User: The target is regulatory protein RecX from Tissierellia.

Target sequence: MKYTCTECCLMFLKNTRTEAETIKYLKDNDYSESEIDEAIKYAKEVGYINDIDYINAYVSDHLLINKWGPQKIIFKLKEKGISGEAVNFALMDNEEIIKRNLYAQVEKKAKGLNLEDFKTKQKVINHLVSRGYDYSSAKNALEDYIDDNR

Starting minibinder: SIDPEKLTNEELFELLKGIKSDKDKKELFMKAIKNLIVRDNKESIEIALEVILEAAKEKLVAKDFVQLVIYKIKKKPAAKGFEKEIDEILKEVS

A model of the two together, with the target as the first chain:
């Protein structure tokens, strides 16, 4: 009926998880702190938990597939128990892709709209903010688009 | 303002040494390190590793940042032959 903490841990890690997600899962299954510590240490030693690999894959996948802005990626990683300077560096390492994605999304969303209308501009900016771009970056990208298409 | 992309490897080295302990220049520090890694030559990789080791010894950089920098360096062809330096850095932050 009951698996050892390490067995339960390895079963959970058949899908990629963060260290924090794995600890939470094992606590929810009523294992003791010392049992969890042992299981986590083992999982890290054998490479089944690696938050650095997780950050790189997560940032890459969500820039490629979802084209999220940095604020959304930061928020989602924080929900997974990952925050810190590595996330900042990973996003900065990808700033060219983030910028290309932003400008492509501006073009797609703004095409054919009356961008002299203030409310129309705000709708475009708000859409980009909902995608994870900060207001200033979204606003500046839209203004660049307007200037380039005059 | 300073643009790391326009600096030589020597200028990047001097910049990094000058700002490594300046909390207000962390973003610039990271950009300079990124530029050395992207150049992917023996000199640029050697400089990045030297600066990171010094900063790690002085407790000026976070463990997770060092680990990610090393992760990115290890993917670069020019990093071949720096295994000892990489191991020393990872030990320093372990």
């Amino acid at each position: 009926m009951k698996y050892t903490c390490t067995e339960c841990c390895l079963m959970f890690l058949k899908n990629t998880r963060t260290e924090a997600e794995t600890i939470k899962y094992l606590k929810d299954n009523d294992y003791s702190e010392s049992e969890i510590d042992e299981a986590i240490k083992y999982a890290k030693e054998v490479g089944y938990i690696n938050d650095i690999d997780y950050i790189n894959a997560y940032v890459s996948d969500h820039l490629l597939i979802n084209k999220w802005g940095p604020q959304k990626i930061i928020f989602k990683l924080k929900e997974k128990g990952i925050s810190g300077e590595a996330v900042n560096f990973a996003l900065m390492d990808n700033e060219e892709i983030i910028k290309r994605n932003l400008y492509a999304q501006v073009e797609k969303k703004a095409k054919g709209l009356n961008l002299e209308d203030f409310k129309t501009k705000q709708k475009v900016i708000n859409h980009l903010v909902s995608r994870g771009y900060d207001y200033s970056s979204a606003k500046n990208a839209l203004e660049d688009y307007i200037d380039d298409n005059r | 303002s300073i643009d790391p992309e326009k600096l030589t490897n020597e200028e990047l080295f001097e910049l990094l040494k000058g700002i490594k302990s300046d909390k207000d220049k962390k973003e610039l520090f990271m950009k300079a390190i990124k530029n050395l890694i992207v150049r992917d030559n023996k000199e640029s990789i050697e400089i990045a590793l030297e600066v990171i080791l010094e900063a790690a010894k002085e407790k000026l950089v976070a463990k997770d940042f060092v680990q990610l920098v090393i992760y990115k360096i290890k993917k670069k062809p020019a990093a071949k032959g720096f295994e000892k330096e990489i191991d020393e850095i990872l030990k320093e932050v372990s």

Expert: Every structure and binding outcome here comes from prediction, not measurement.

User: Does the design with M30V and I37W outperform the starting binder?

Expert: No, it is predicted to underperform by a wide margin. Originally, binder M30 lies against target E85, F89 and M92, while binder I37 only grazes F89. The variant has no reliably modelled binding position, so its contacts are unknown and neither substitution can be blamed alone.

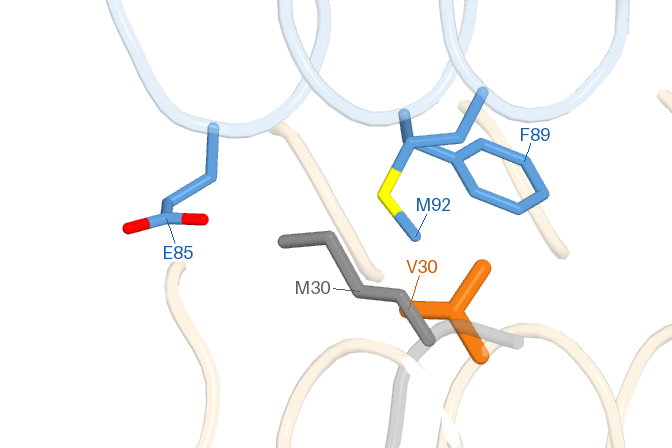
M30V, with the old side chain in gray, the new one in orange, and target E85, F89 and M92 in blue. Each close-up shows one of several predicted models, with close polar atoms joined by dashes; the text goes by what most predictions agree on, which may be fewer bonds.

User: What's the effect of Q67E on binding?

Expert: About neutral, as predicted. Glutamine and glutamate are similar in shape, and both rest against target I52. The starting binder remains the parent sequence.

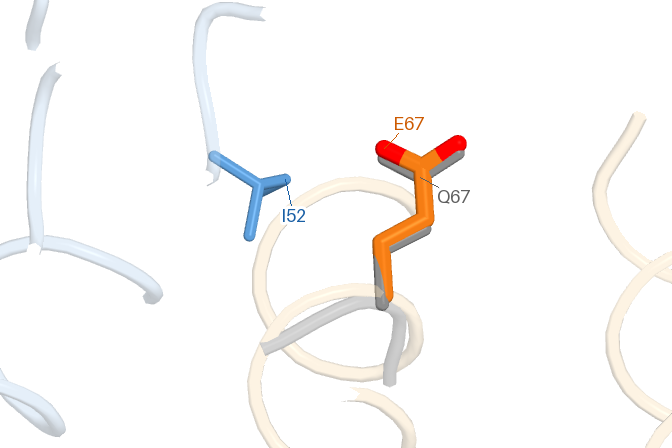
Q67E beside target I52.

User: Does G18E favor binding or disfavor it?

Expert: It favors predicted binding and joins the parent sequence. Neither residue at this position in the binder's first helix keeps contact with the target, so contacts don't explain the gain. Replacing flexible glycine may steady the helix.

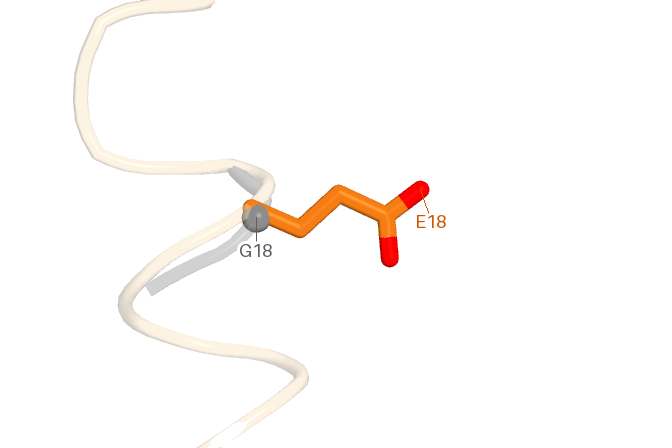
G18E, with no target residue near enough to draw.

User: What's the binding verdict on K34N?

Expert: Very unfavorable: much weaker predicted binding. K34, in the binder's second helix, lies across target F89, M92 and D93, but with asparagine the binder cannot be placed with confidence. Asparagine is shorter, uncharged and less suited to helices, any of which might matter.

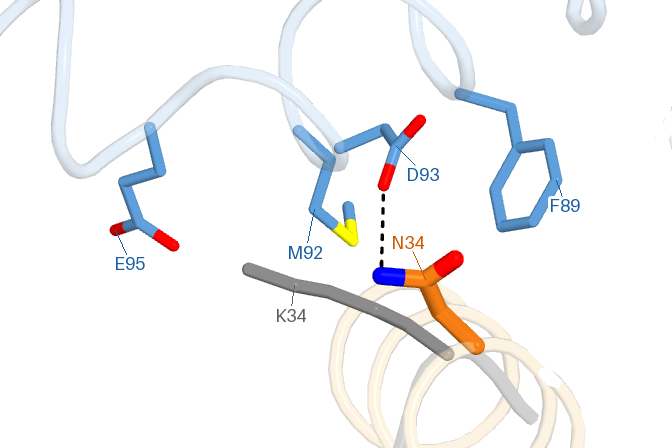
K34N with target F89, M92, D93 and E95.

User: Weaker or stronger: the binder with I37W alone?

Expert: Weaker, by prediction. Tryptophan presses against target F89, which isoleucine hardly reaches. However, binder K34 leaves target F89 and M92 while gaining bonds to D93, and binder F65 loses target E85. The bulky ring may disturb its neighbors' packing. The drop is smaller than with M30V included, hinting that M30 matters, though the parent sequences differ.

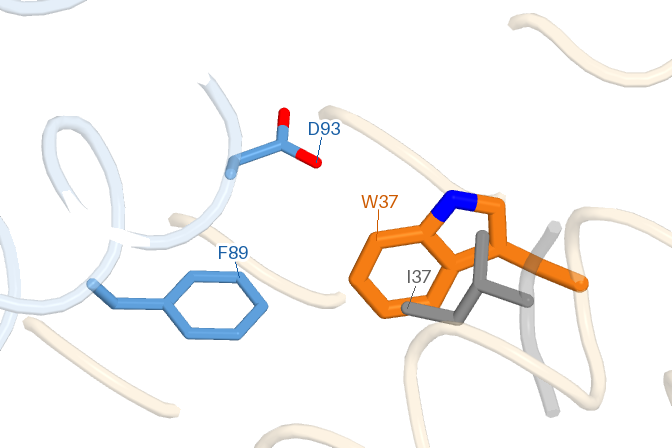
I37W near target F89 and D93.

User: Is D64P an upgrade?

Expert: No, a large predicted downgrade. D64, early in the binder's fourth helix, hydrogen-bonds to the backbone of target E85 and A86. Proline cannot make those bonds and only brushes target I52, S83 and A86. Aspartate probably caps the start of a target helix, where exposed backbone amides welcome a negative charge.

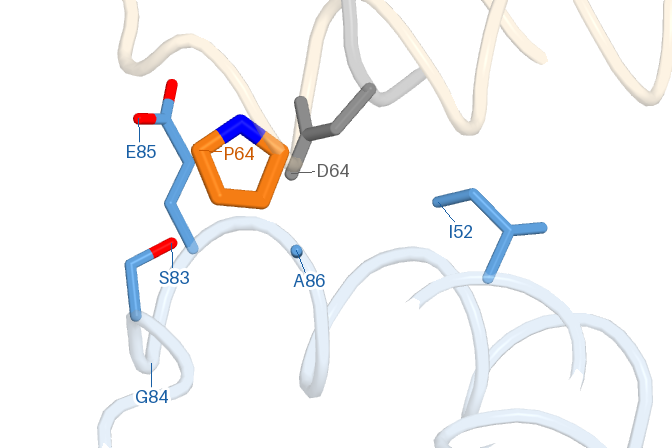
D64P with target I52, S83, G84, E85 and A86.

User: Is it correct to say that A62Y outperforms the parent sequence?

Expert: No, it underperforms in the predictions. A62 sits in a binder loop against target E85, and tyrosine touches the same residue. Contacts don't explain the loss, though space here may be tight.

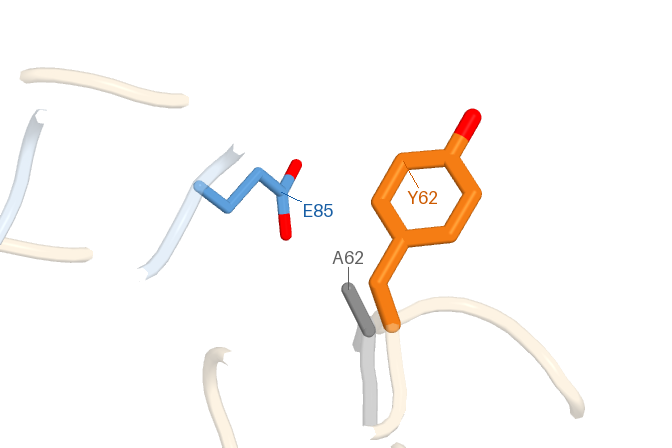
A62Y beside target E85.

User: And the effect of A62V?

Expert: Strongly negative for computed binding. Valine also keeps the contact with target E85, yet fares worse than the larger tyrosine, so size alone is not the reason. Its branching next to the backbone may suit this loop poorly. Alanine stays.

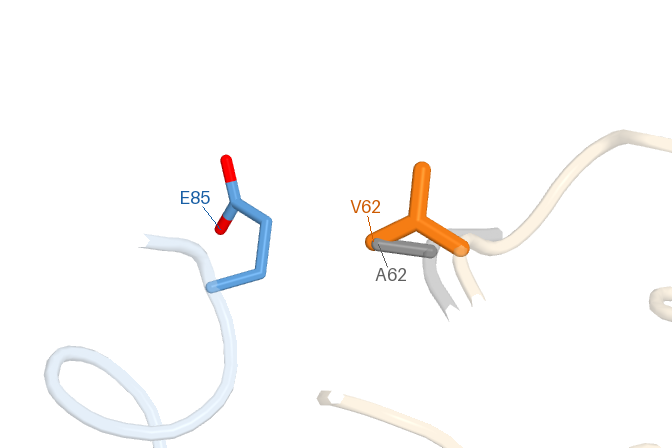
A62V beside target E85.

User: Does K31R favor binding or disfavor it?

Expert: It is predicted to favor it, and is carried forward. From the binder's second helix, arginine keeps lysine's contact with target M92 and adds a salt bridge to target E95. Its longer reach and broad charged tip probably bring that carboxylate within range.

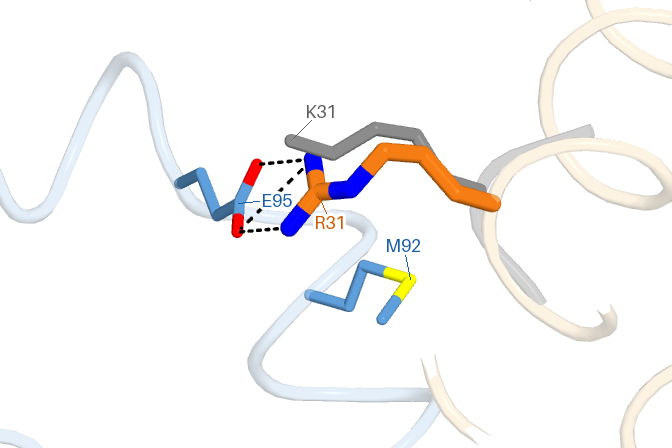
K31R with target M92 and E95.

User: What's the verdict on Q67E in this parent sequence?

Expert: Unfavorable: weaker predicted binding. Both side chains still touch target I52, so contacts offer no explanation. The same substitution is roughly neutral without G18E and K31R, suggesting that its effect depends on the surrounding sequence or on variation between predictions.

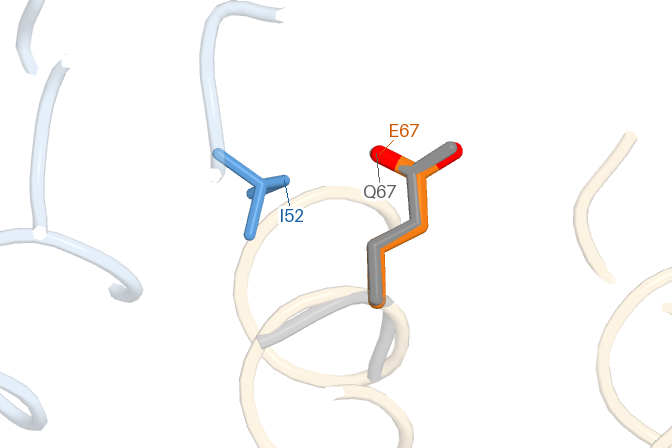
Q67E next to target I52.

User: Weaker or stronger with K72L?

Expert: Weaker, as modelled. K72, in the binder's fourth helix, hydrogen-bonds to target N56 and forms a salt bridge with target D93. Leucine preserves the packing against target F89 and D93 but loses both polar bonds, so the charged tip appears to matter.

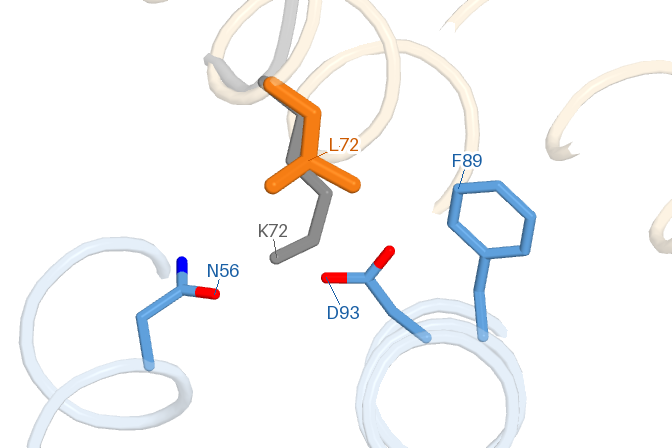
K72L with target N56, F89 and D93.

User: Is F65W an upgrade?

Expert: No, a predicted downgrade. Either ring reaches from the binder's fourth helix to target E85 and F89. With tryptophan, E85 gains contact with binder D64 and loses it with binder M30. The larger ring may unsettle a patch that phenylalanine already fills.

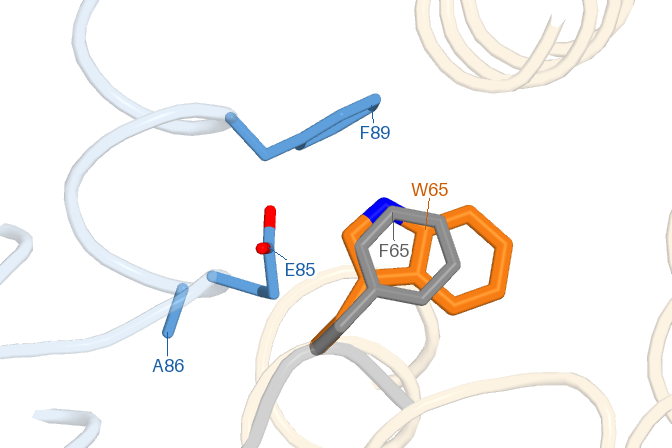
F65W with target E85, A86 and F89.

User: Does the design with D3N and R31K outperform the parent sequence?

Expert: No, it is expected to underperform. Binder position 3, in a loop, has no lasting target contact either way. Returning to K31 removes the salt bridge to target E95 and leaves little contact with M92, while binder K34 loses its hydrogen bond to that methionine's backbone. Given the result for K31R alone, the reversal is the likelier cause, though D3N may contribute.

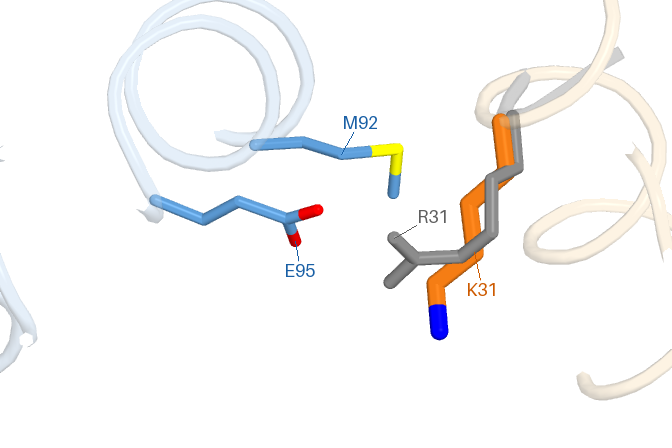
R31K with target M92 and E95.

User: What's the effect of N35E together with E43S?

Expert: Positive for predicted binding, and both enter the parent sequence. These positions, in the binder's second and third helices, make no steady target contact before or after. Elsewhere, binder D64 gains a hydrogen bond to the backbone of target S83, and binder A62 trades packing against target E85 for a hydrogen bond from its own backbone.

A like-charge pairing of binder E5 with target E96 disappears, although one appears between binder K63 and target K44, and binder K34 stops resting on target D93. The benefit seems indirect and cannot be assigned to either substitution.

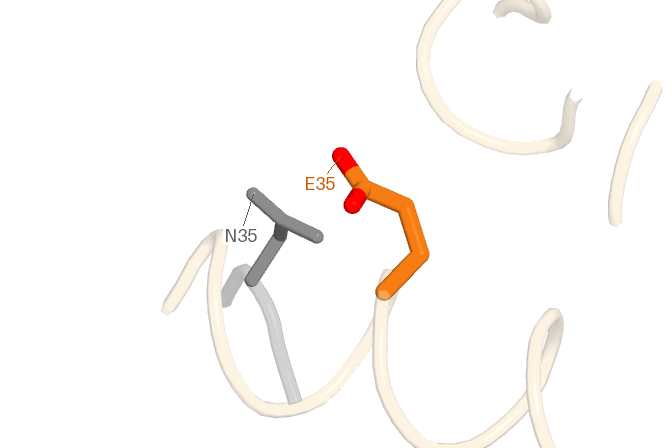
N35E, with no target residue close enough to show.

User: Does K34G favor binding or disfavor it?

Expert: It disfavors computed binding. Lysine's hydrogen bond to the backbone of target M92 is lost, glycine only skims target F89, and binder I33 loses that ring too. As with asparagine, shorter reach or a less stable helix could be responsible.

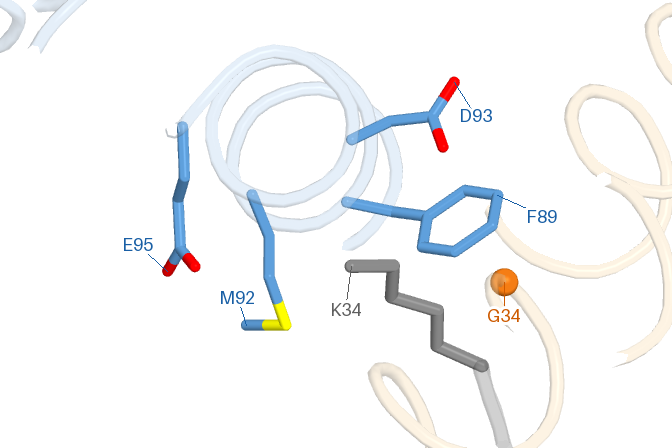
K34G with target F89, M92, D93 and E95.

User: What's the binding verdict on Y71F?

Expert: Unfavorable: binding is predicted to weaken. In the binder's fourth helix, phenylalanine keeps tyrosine's contact with target I52 and also touches N56. Elsewhere, binder I33 loses target F89, and binder D64 loses its bond to the backbone of target S83. The hydroxyl seems useful, although it has no modelled hydrogen bond to the target to explain why.

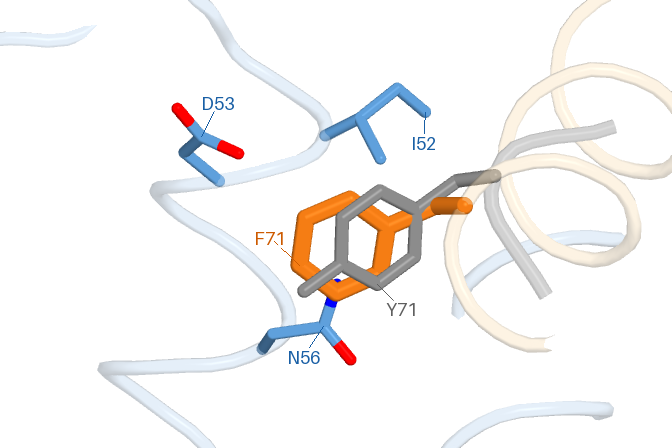
Y71F with target I52, D53 and N56.

User: Which design is best overall?

Expert: The one carrying G18E, K31R, N35E and E43S. It is predicted to bind far better than the starting binder, with a confidently modelled interface.

Final sequence: SIDPEKLTNEELFELLKEIKSDKDKKELFMRAIKELIVRDNKSSIEIALEVILEAAKEKLVAKDFVQLVIYKIKKKPAAKGFEKEIDEILKEVS

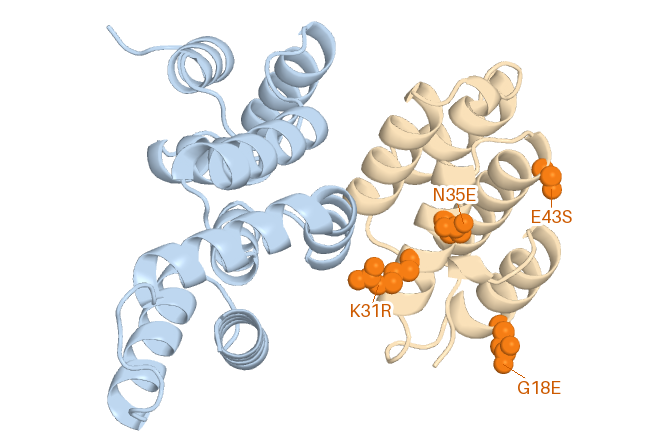
The final complex, with the target in pale blue, the binder in pale orange, and side chains that differ from the start as orange spheres.

User: What does this target want from a binder?

Expert: The predictions favor a hydrophobic patch around target F89, supplied by binder M30, I33, F65, L68 and V69, with binder Q67, L68 and Y71 covering target I52. Among the rings compared, they prefer phenylalanine at 65 and tyrosine at 71.

Around that patch, they favor long, positive side chains: binder K26, R31 and K72 pair with target E85, E95 and D93, respectively, and binder K34 bonds to the backbone of target M92. They also favor aspartate at binder position 64, hydrogen-bonding near target S83, and alanine at 62. Away from the interface, they support keeping binder E18 and the E35 and S43 pair.

They disfavor tryptophan at binder position 37 or 65, valine or tyrosine at 62, proline at 64, and shorter, uncharged replacements for K34 or K72. Glutamate at 67 is at best neutral for predicted binding.